# Side-chain swaps in a minibinder against an IrrE N-terminal-like protein

The target is an IrrE N-terminal-like domain-containing protein from Bacilli.

Target sequence: MNRMVHTIGNENNTYNPFIIAKNKDIEIKYIDFGIENYGQLIRIEDSNIILLSQLIKGMKKSFFIVAHELGHYVLKHKNQVSDARVRDEFEANFFATELCFEFYREQHNKKATQPRQLLEYGMPMEMAMFI

Starting binder sequence: MDDFDFDKFDFEGFGNSDSSPEEVLEVVDLLYKALKKLAKNKKSSKETRKRARESMKKLEKIAKVLKAQ

Backbone model:
């Protein structure tokens, strides 16, 4: 996971999840209807779209939400296998945690030292134990 | 790859934000087109195609409301 995240950052010259998504031809669009966990990757034939809730537009938590959906894309997760869903969500959260850790470093020129700093990016509290 | 999680969306929750009708309609049109392709994709399961058509009907209702504004 960590090596994969560093490779992606180097290839894109950034750890910003929005820029990485754009470089991978993944559209980002905001919606005003309900969406669980504020975001969803949609892959239908030729379309790659991350839908985000309008409720998080302009909020720092959008960084983690985009990074999480990007994790599903990079890890090639599929949503039709319910037994694997818990594992896939954890892997996407772990990818997003590492990506946002590096993005924080990029933004601040120093690494995060407290879980609060990544919680502001939208990291779930349960992922704080893995930092 | 046809990967759409129908259970994550609540189309009945529409209208709970400050988004402009134009911005919302753009997303509705995008989803409608994507779901239309999914509904016609013979590689997708019968249930997936049926759920795609049901979701399209909900999006049509939303589009009507937005266009009436």
């Amino acid at each position: 996971m960590n090596r994969m995240v560093h490779t992606i950052g180097n290839e894109n010259n950034t750890y910003n999840p929005f820029i990485i998504a754009k470089n991978k031809d993944i559209e980002i669009k905001y919606i005003d209807f309900g969406i669980e966990n504020y975001g969803q990757l949609i892959r239908i034939e030729d379309s790659n779209i991350i839908l985000l809730s309008q409720l998080i537009k302009g909020m720092k938590k959008s960084f983690f939400i985009v990074a999480h959906e990007l994790g599903h894309y990079v890890l090639k997760h599929k949503n039709q296998v319910s037994d694997a869903r818990v594992r896939d969500e954890f892997e996407a959260n772990f990818f997003a945690t590492e990506l946002c850790f590096e993005f924080y470093r990029e933004q601040h020129n120093k690494k995060a030292t407290q879980p609060r700093q990544l919680l502001e990016y939208g990291m779930p509290m349960e992922m704080a134990m893995f930092i | 790859m046809d990967d759409f999680d129908f259970d994550k969306f609540d189309f009945e929750g529409f209208g709970n934000s400050d988004s402009s009708p134009e911005e919302v309609l753009e997303v509705v049109d995008l989803l409608y087109k994507a779901l239309k392709k999914l509904a016609k994709n013979k590689k997708s399961s019968k249930e997936t195609r049926k759920r795609a058509r049901e979701s399209m009907k909900k999006l049509e209702k939303i589009a009507k409301v937005l266009k009436a504004q």

All structures and binding effects described here are predicted by computation, and none has been measured.

## F11Y, E26N and A34F

The first design makes F11Y in the binder's first helix and E26N and A34F in its second, and predicted affinity falls against the parent, here the starting sequence. The swaps add a hydroxyl, remove a negative charge and enlarge a small side chain. Neither binder has a reliable placement on the target, so contacts cannot explain the result. The parent is kept.

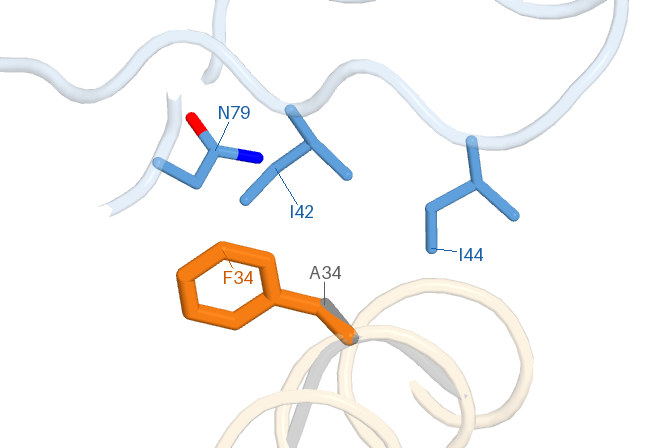
A34F near target Ile42, Ile44 and Asn79, with the parent overlaid on the new pose, the old side chain gray, the new one orange and target residues blue. Here and below, any dashes link polar atoms that lie close in one sampled model; the discussion ignores those that don't recur across predictions.

## M1Y, E23S and E26W

Combining M1Y at the binder's amino terminus with E23S and E26W in the second helix gives a predicted loss. Two acidic groups go and two aromatic side chains arrive, but the binding mode stays uncertain, and the swaps are dropped.

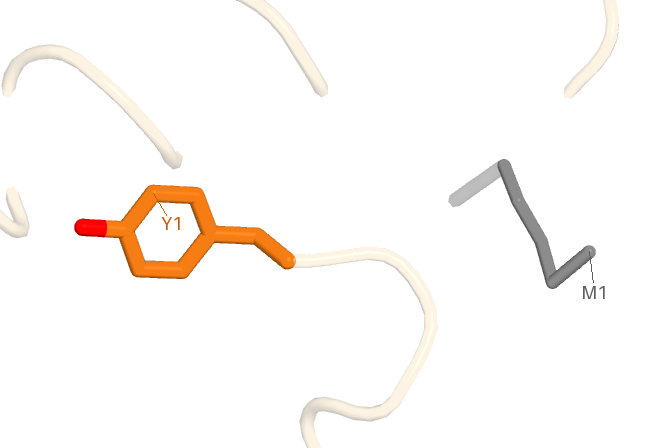
M1Y, with no target residue near enough to draw.

## D5N, V28L and L38V

With D5N in the binder's opening loop and V28L and L38V in the second helix, predicted affinity falls, and the parent stays. Valine generally suits a helix less well than leucine, but this design trades them in both directions and offers no dependable contacts to interpret.

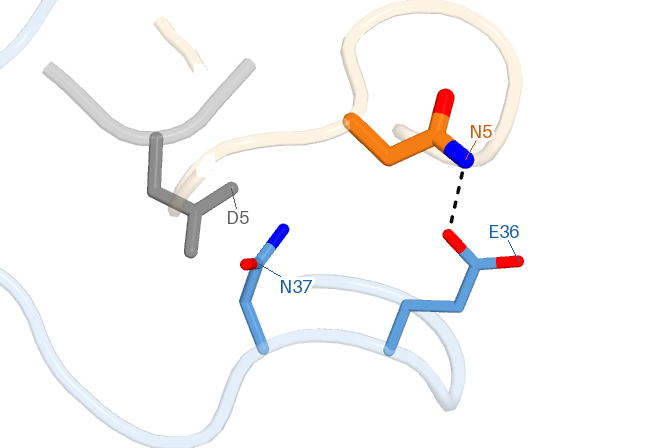
D5N beside target Glu36 and Asn37.

## A34W

The single swap A34W leaves predicted affinity about the same and is not kept. A large indole replaces a methyl group on the binder's second helix, and with neither does the binder settle into a clear position.

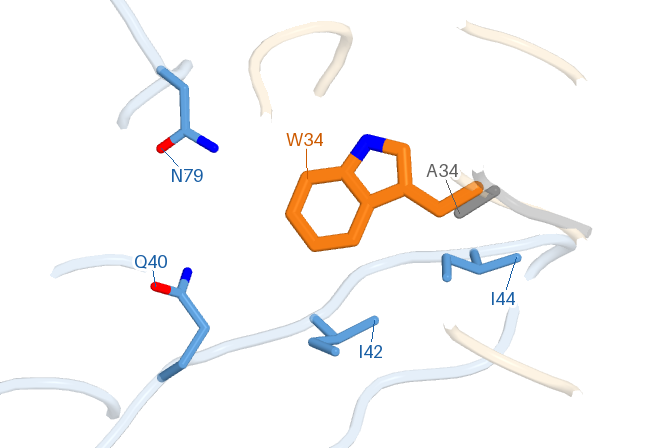
A34W with target Gln40, Ile42, Ile44 and Asn79.

## D10Y

D10Y, in the loop before the binder's first helix, brings a predicted loss, so Asp10 stays. The position may prefer a small or acidic side chain to an aromatic ring, although both poses are too uncertain to show why.

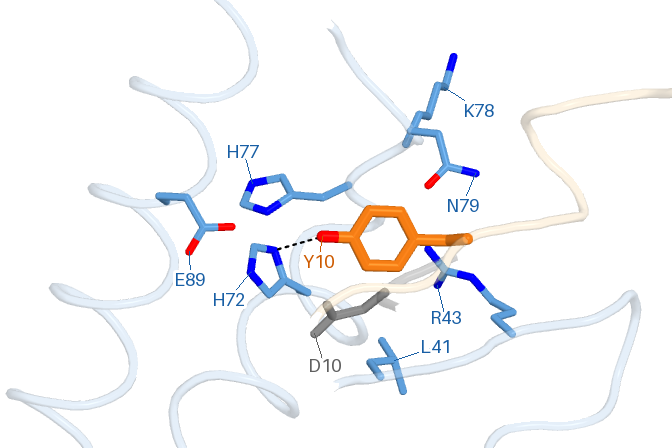
D10Y among target residues including Leu41, Arg43, His77 and Lys78.

## S19N, L31S and A34W

This design joins S19N, in the loop between the binder's first two helices, to L31S and A34W in the second. Predicted affinity falls, and the parent remains. Since A34W alone is neutral, the cost plausibly involves the other swaps, perhaps the removal of hydrophobic Leu31, but there is no trustworthy pose to confirm it.

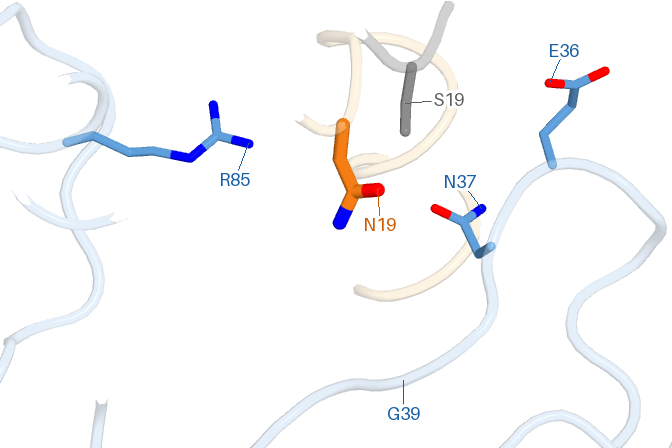
S19N near target Glu36, Asn37, Gly39 and Arg85.

## S19H, E23Y and E26W

A predicted loss follows from S19H in the same loop together with E23Y and E26W in the second helix, and none is retained. Both designs that replace binder Glu23 and Glu26 together fare worse, which suggests that these acids are useful or that Trp26 fits poorly. The accompanying swaps and unresolved poses leave the matter open.

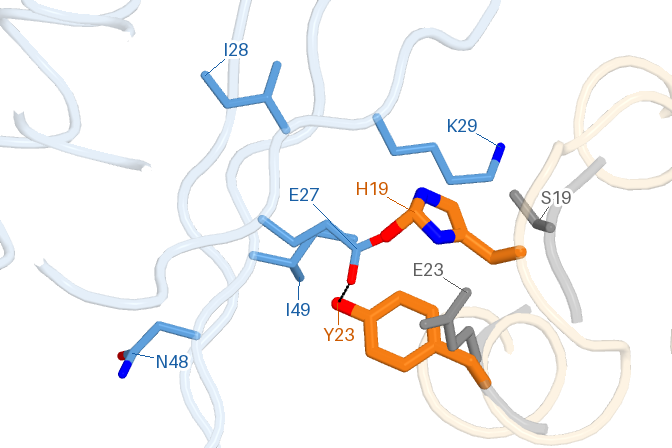
S19H and E23Y with target Glu27, Ile28, Lys29, Asn48 and Ile49.

## R51K

Predicted affinity holds roughly steady with R51K, in the binder's third helix. The swap preserves a long, positively charged side chain, which may be why it matters little. The binder's placement remains unclear, and Arg51 stays.

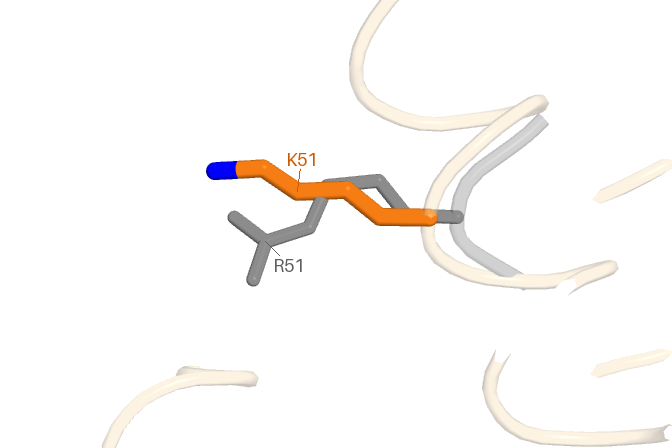
R51K, with no target residue within drawing range.

## K33R

K33R, in the binder's second helix, makes no appreciable difference to predicted affinity and is not adopted. Lys33 has no contacts that can be trusted in the parent, and Arg33 keeps the same charge without forming any lasting contact with the target.

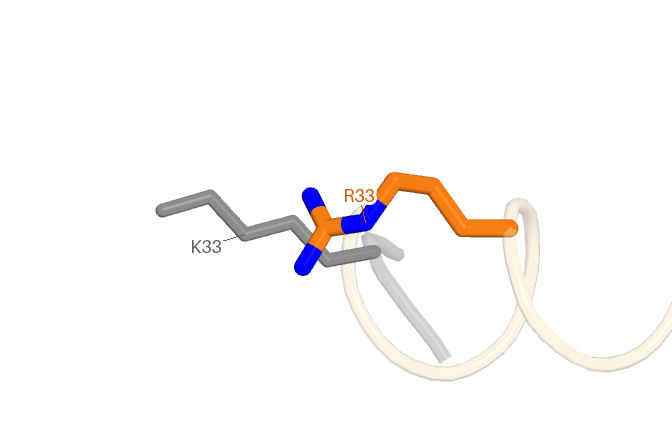
K33R, with no target residue close enough to appear.

## D3N, S17H and V24R

The loop swaps D3N and S17H, made with V24R in the binder's second helix, leave predicted affinity essentially level. The effects may be small or may cancel, and the uncertain poses cannot distinguish these cases. The parent is unchanged.

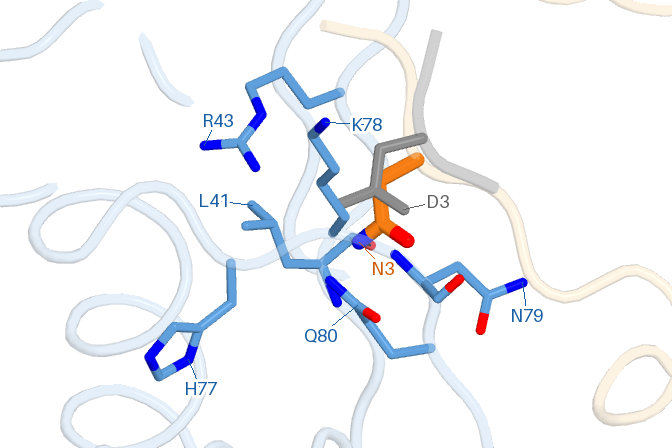
D3N near target residues including Leu41, Arg43, Lys78 and Asn79.

## D10E, L35Q and L38M

Predicted affinity falls when D10E in the opening loop accompanies L35Q and L38M in the second helix, so the design is set aside. L35Q is the sharpest chemical change, putting a polar amide where the binder had hydrocarbon, but no reliable contacts single it out.

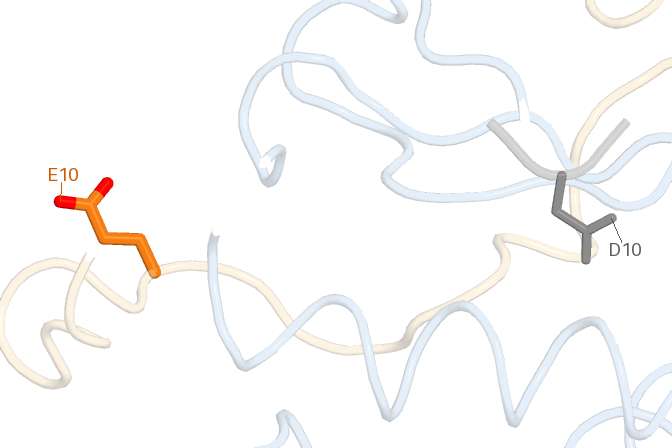
D10E, with no target residue near enough to show.

## V24M, L30R and L38F

V24M, L30R and L38F, all on the binder's second helix, produce a predicted loss and are discarded. They enlarge two hydrophobic side chains and replace a third with a charged one. Either bulk or charge could be responsible, as the binding geometry is undetermined.

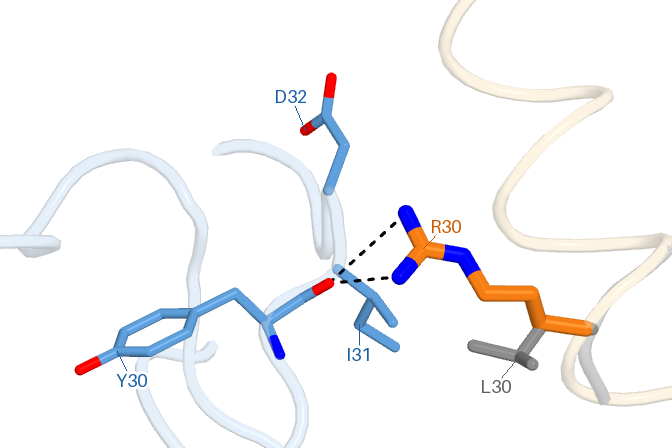
L30R beside target Tyr30, Ile31 and Asp32.

## F4I, V24A and L30S

With F4I in the opening loop and V24A and L30S in the second helix, predicted affinity falls, and the parent stands. Every swap reduces the binder's hydrophobic surface, a possible cause that cannot be checked without a settled pose.

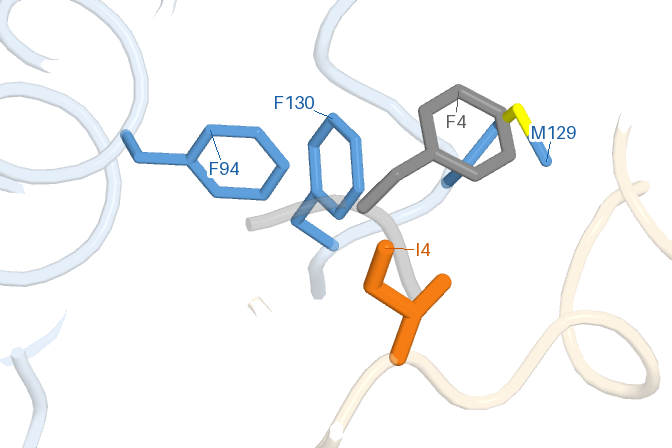
F4I with target Phe94, Met129 and Phe130.

## D18K

D18K, in the loop between the binder's first two helices, gives a large predicted gain. Where the parent has no reliable placement, this design takes up a defined one, with binder Lys18 just grazing target Asp32.

So light a contact hardly explains the size of the effect. A reasonable inference is that binder Asp18 is repelled by target Asp32, and that reversing the charge lets the loop approach. Removing the acid may therefore matter as much as adding the amine. This design becomes the parent.

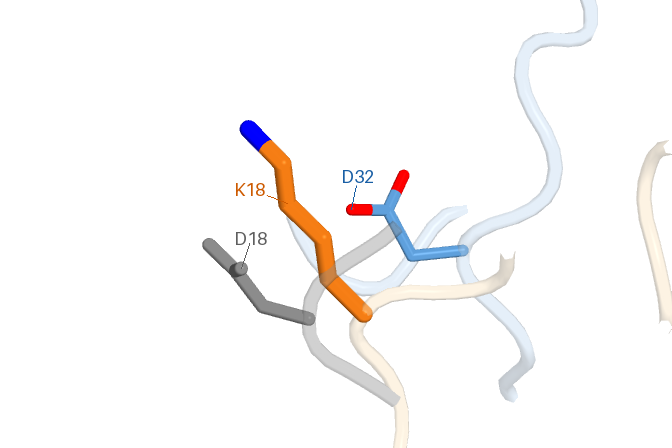
D18K next to target Asp32, with the previous binder overlaid on the new pose.

## D2N and S44R

Predicted affinity rises with D2N, near the binder's amino terminus, and S44R, in the loop after its second helix. Binder Ser44 only brushes target Glu45, whereas the longer, positive Arg44 forms a salt bridge with it. Binder Asp2 has no persistent contact, while Asn2 lightly touches target Arg43, Ile44 and Glu45.

The neighbouring residues also engage this stretch of the target. Binder Met1 rests against target Arg43 and makes a backbone-to-backbone hydrogen bond with Glu45, and binder Asp3 pairs likewise with target Arg43. Elsewhere, binder Lys8 no longer sits close to the like charge of target Arg85.

Both swaps make the binder less negative near target Glu45, which may help the terminus lie along the target's strand, but their separate shares are unknown. Both are carried into the new parent.

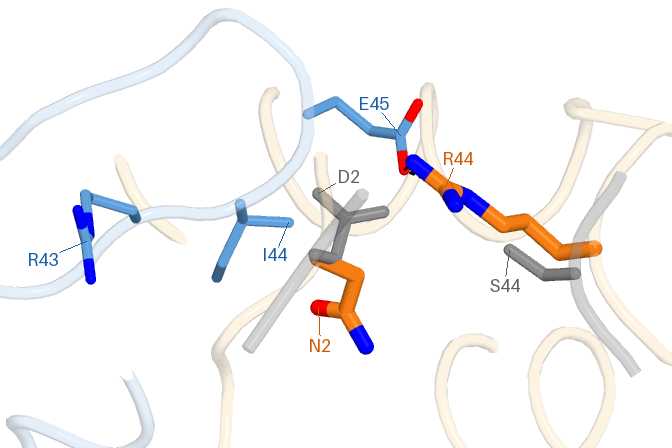
D2N and S44R with target Arg43, Ile44 and Glu45.

## L30D

L30D, in the binder's second helix, causes a large predicted loss. In the parent, Leu30 lies against target Glu27 and Lys29, and with Asp30 the binder no longer has a dependable pose.

Although those target residues end in charges, their hydrocarbon stems offer a surface that leucine can cover. Aspartate probably forfeits this packing while bringing a negative charge near target Glu27, and it is also a poorer helix former. The nearby target lysine evidently does not compensate. Leu30 is retained.

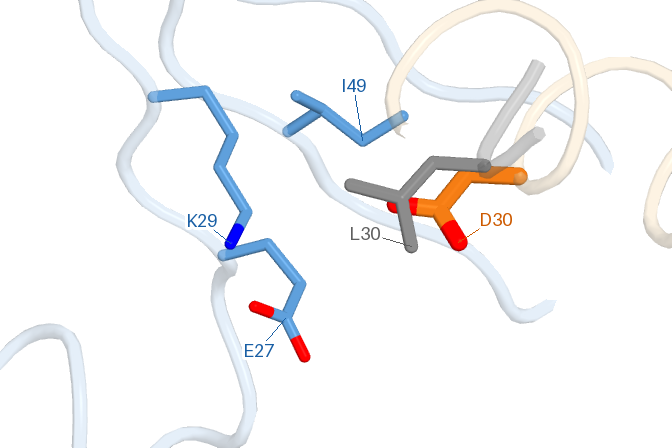
L30D overlaid on the parent's pose, beside target Glu27, Lys29 and Ile49.

## F14L, S19G and V24A

F14L in the first helix, S19G in the following loop and V24A in the second helix together yield a predicted gain. Binder Phe14 contacts target Ile31 and Phe33, while Leu14 keeps only Phe33. Binder Ser19 hydrogen-bonds to target Gln54 and the backbone of Asp32, whereas Gly19 bonds to Asp32 through its own backbone. Binder Val24 leans on target Ile31, but Ala24 has no stable target contact.

Around them, binder Val27 also leaves target Ile31. In exchange, binder Asp10 settles against target Phe33, binder Glu26 against target Lys29, and binder Asp3 gains a hydrogen bond to the backbone of target Arg43.

All three side chains shrink, so the binder may be reseating itself, helped by the backbone freedom of glycine. No swap can be credited individually, and all three pass into the new parent.

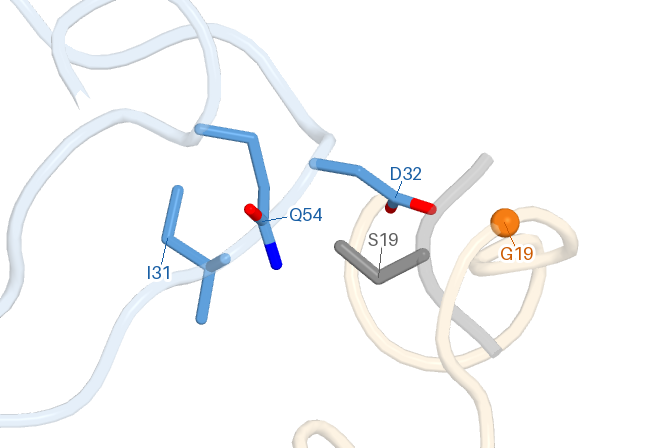
S19G with target Ile31, Asp32 and Gln54.

## L14R, E26R and L31F

With L14R in the first helix and E26R and L31F in the second, predicted affinity falls steeply. In the parent, binder Leu14 meets target Phe33, binder Glu26 lies along target Lys29 and forms a salt bridge with it, and binder Leu31 sits against target Ile42. The new design cannot be placed with confidence.

Each swap has a plausible cost: Arg14 puts a charge on a hydrophobic contact, Arg26 turns attraction into repulsion, and Phe31 may be too bulky for its site. Their effects cannot be separated, and the parent is kept.

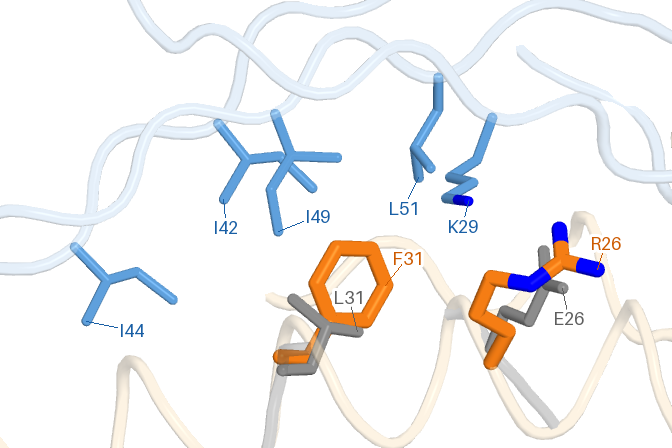
L31F and E26R overlaid on the parent's pose, with target Lys29, Ile42, Ile44, Ile49 and Leu51.

## The resulting binder and the target's preferences

The best design overall carries D2N, F14L, D18K, S19G, V24A and S44R. It shows a large predicted gain over the start and has a confidently modelled interface.

Final binder sequence: MNDFDFDKFDFEGLGNSKGSPEEALEVVDLLYKALKKLAKNKKRSKETRKRARESMKKLEKIAKVLKAQ

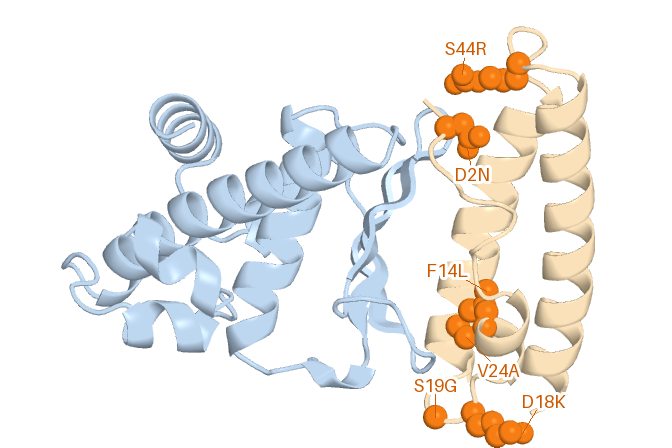
The whole final complex, with the target pale blue, the binder pale orange and the side chains that differ from the start as orange spheres.

The predictions favor an aliphatic face on the binder's second helix, laid across the target's strands. Binder Val27 meets target Lys29 and Leu51, binder Leu30 covers target Glu27, Lys29 and Ile49, and binder Leu31 touches target Ile42. Binder Ala34, Leu35 and Leu38 gather around target Ile44. Outside this helix, binder Phe4 and Phe9 add packing at target Ile42, and binder Leu14 at target Phe33.

Around that core, the favored design pairs opposite charges. Its acidic Asp3, Glu23 and Glu26 bridge to target Arg43, Lys57 and Lys29, respectively, and its basic Lys8, Lys37 and Arg44 to target Glu36, Asp46 and Glu45. Backbone hydrogen bonds hold the loops, linking binder Met1 and Asp3 to target Glu45 and Arg43, and binder Lys18 and Gly19 to target Asp32.

The clearest preferences come from single swaps: lysine over aspartate at binder position 18, and leucine over aspartate at position 30. Tyrosine at position 10 is also disfavored, at least in the starting sequence. Combined swaps argue more tentatively for smaller side chains at positions 14, 19 and 24, and against removing the acids at 23 and 26 or making the hydrophobic contacts polar. Overall, the predictions favor a binder that keeps its packing face nonpolar, matches the charges around it and avoids acidic side chains close to target Glu27, Asp32 and Glu45.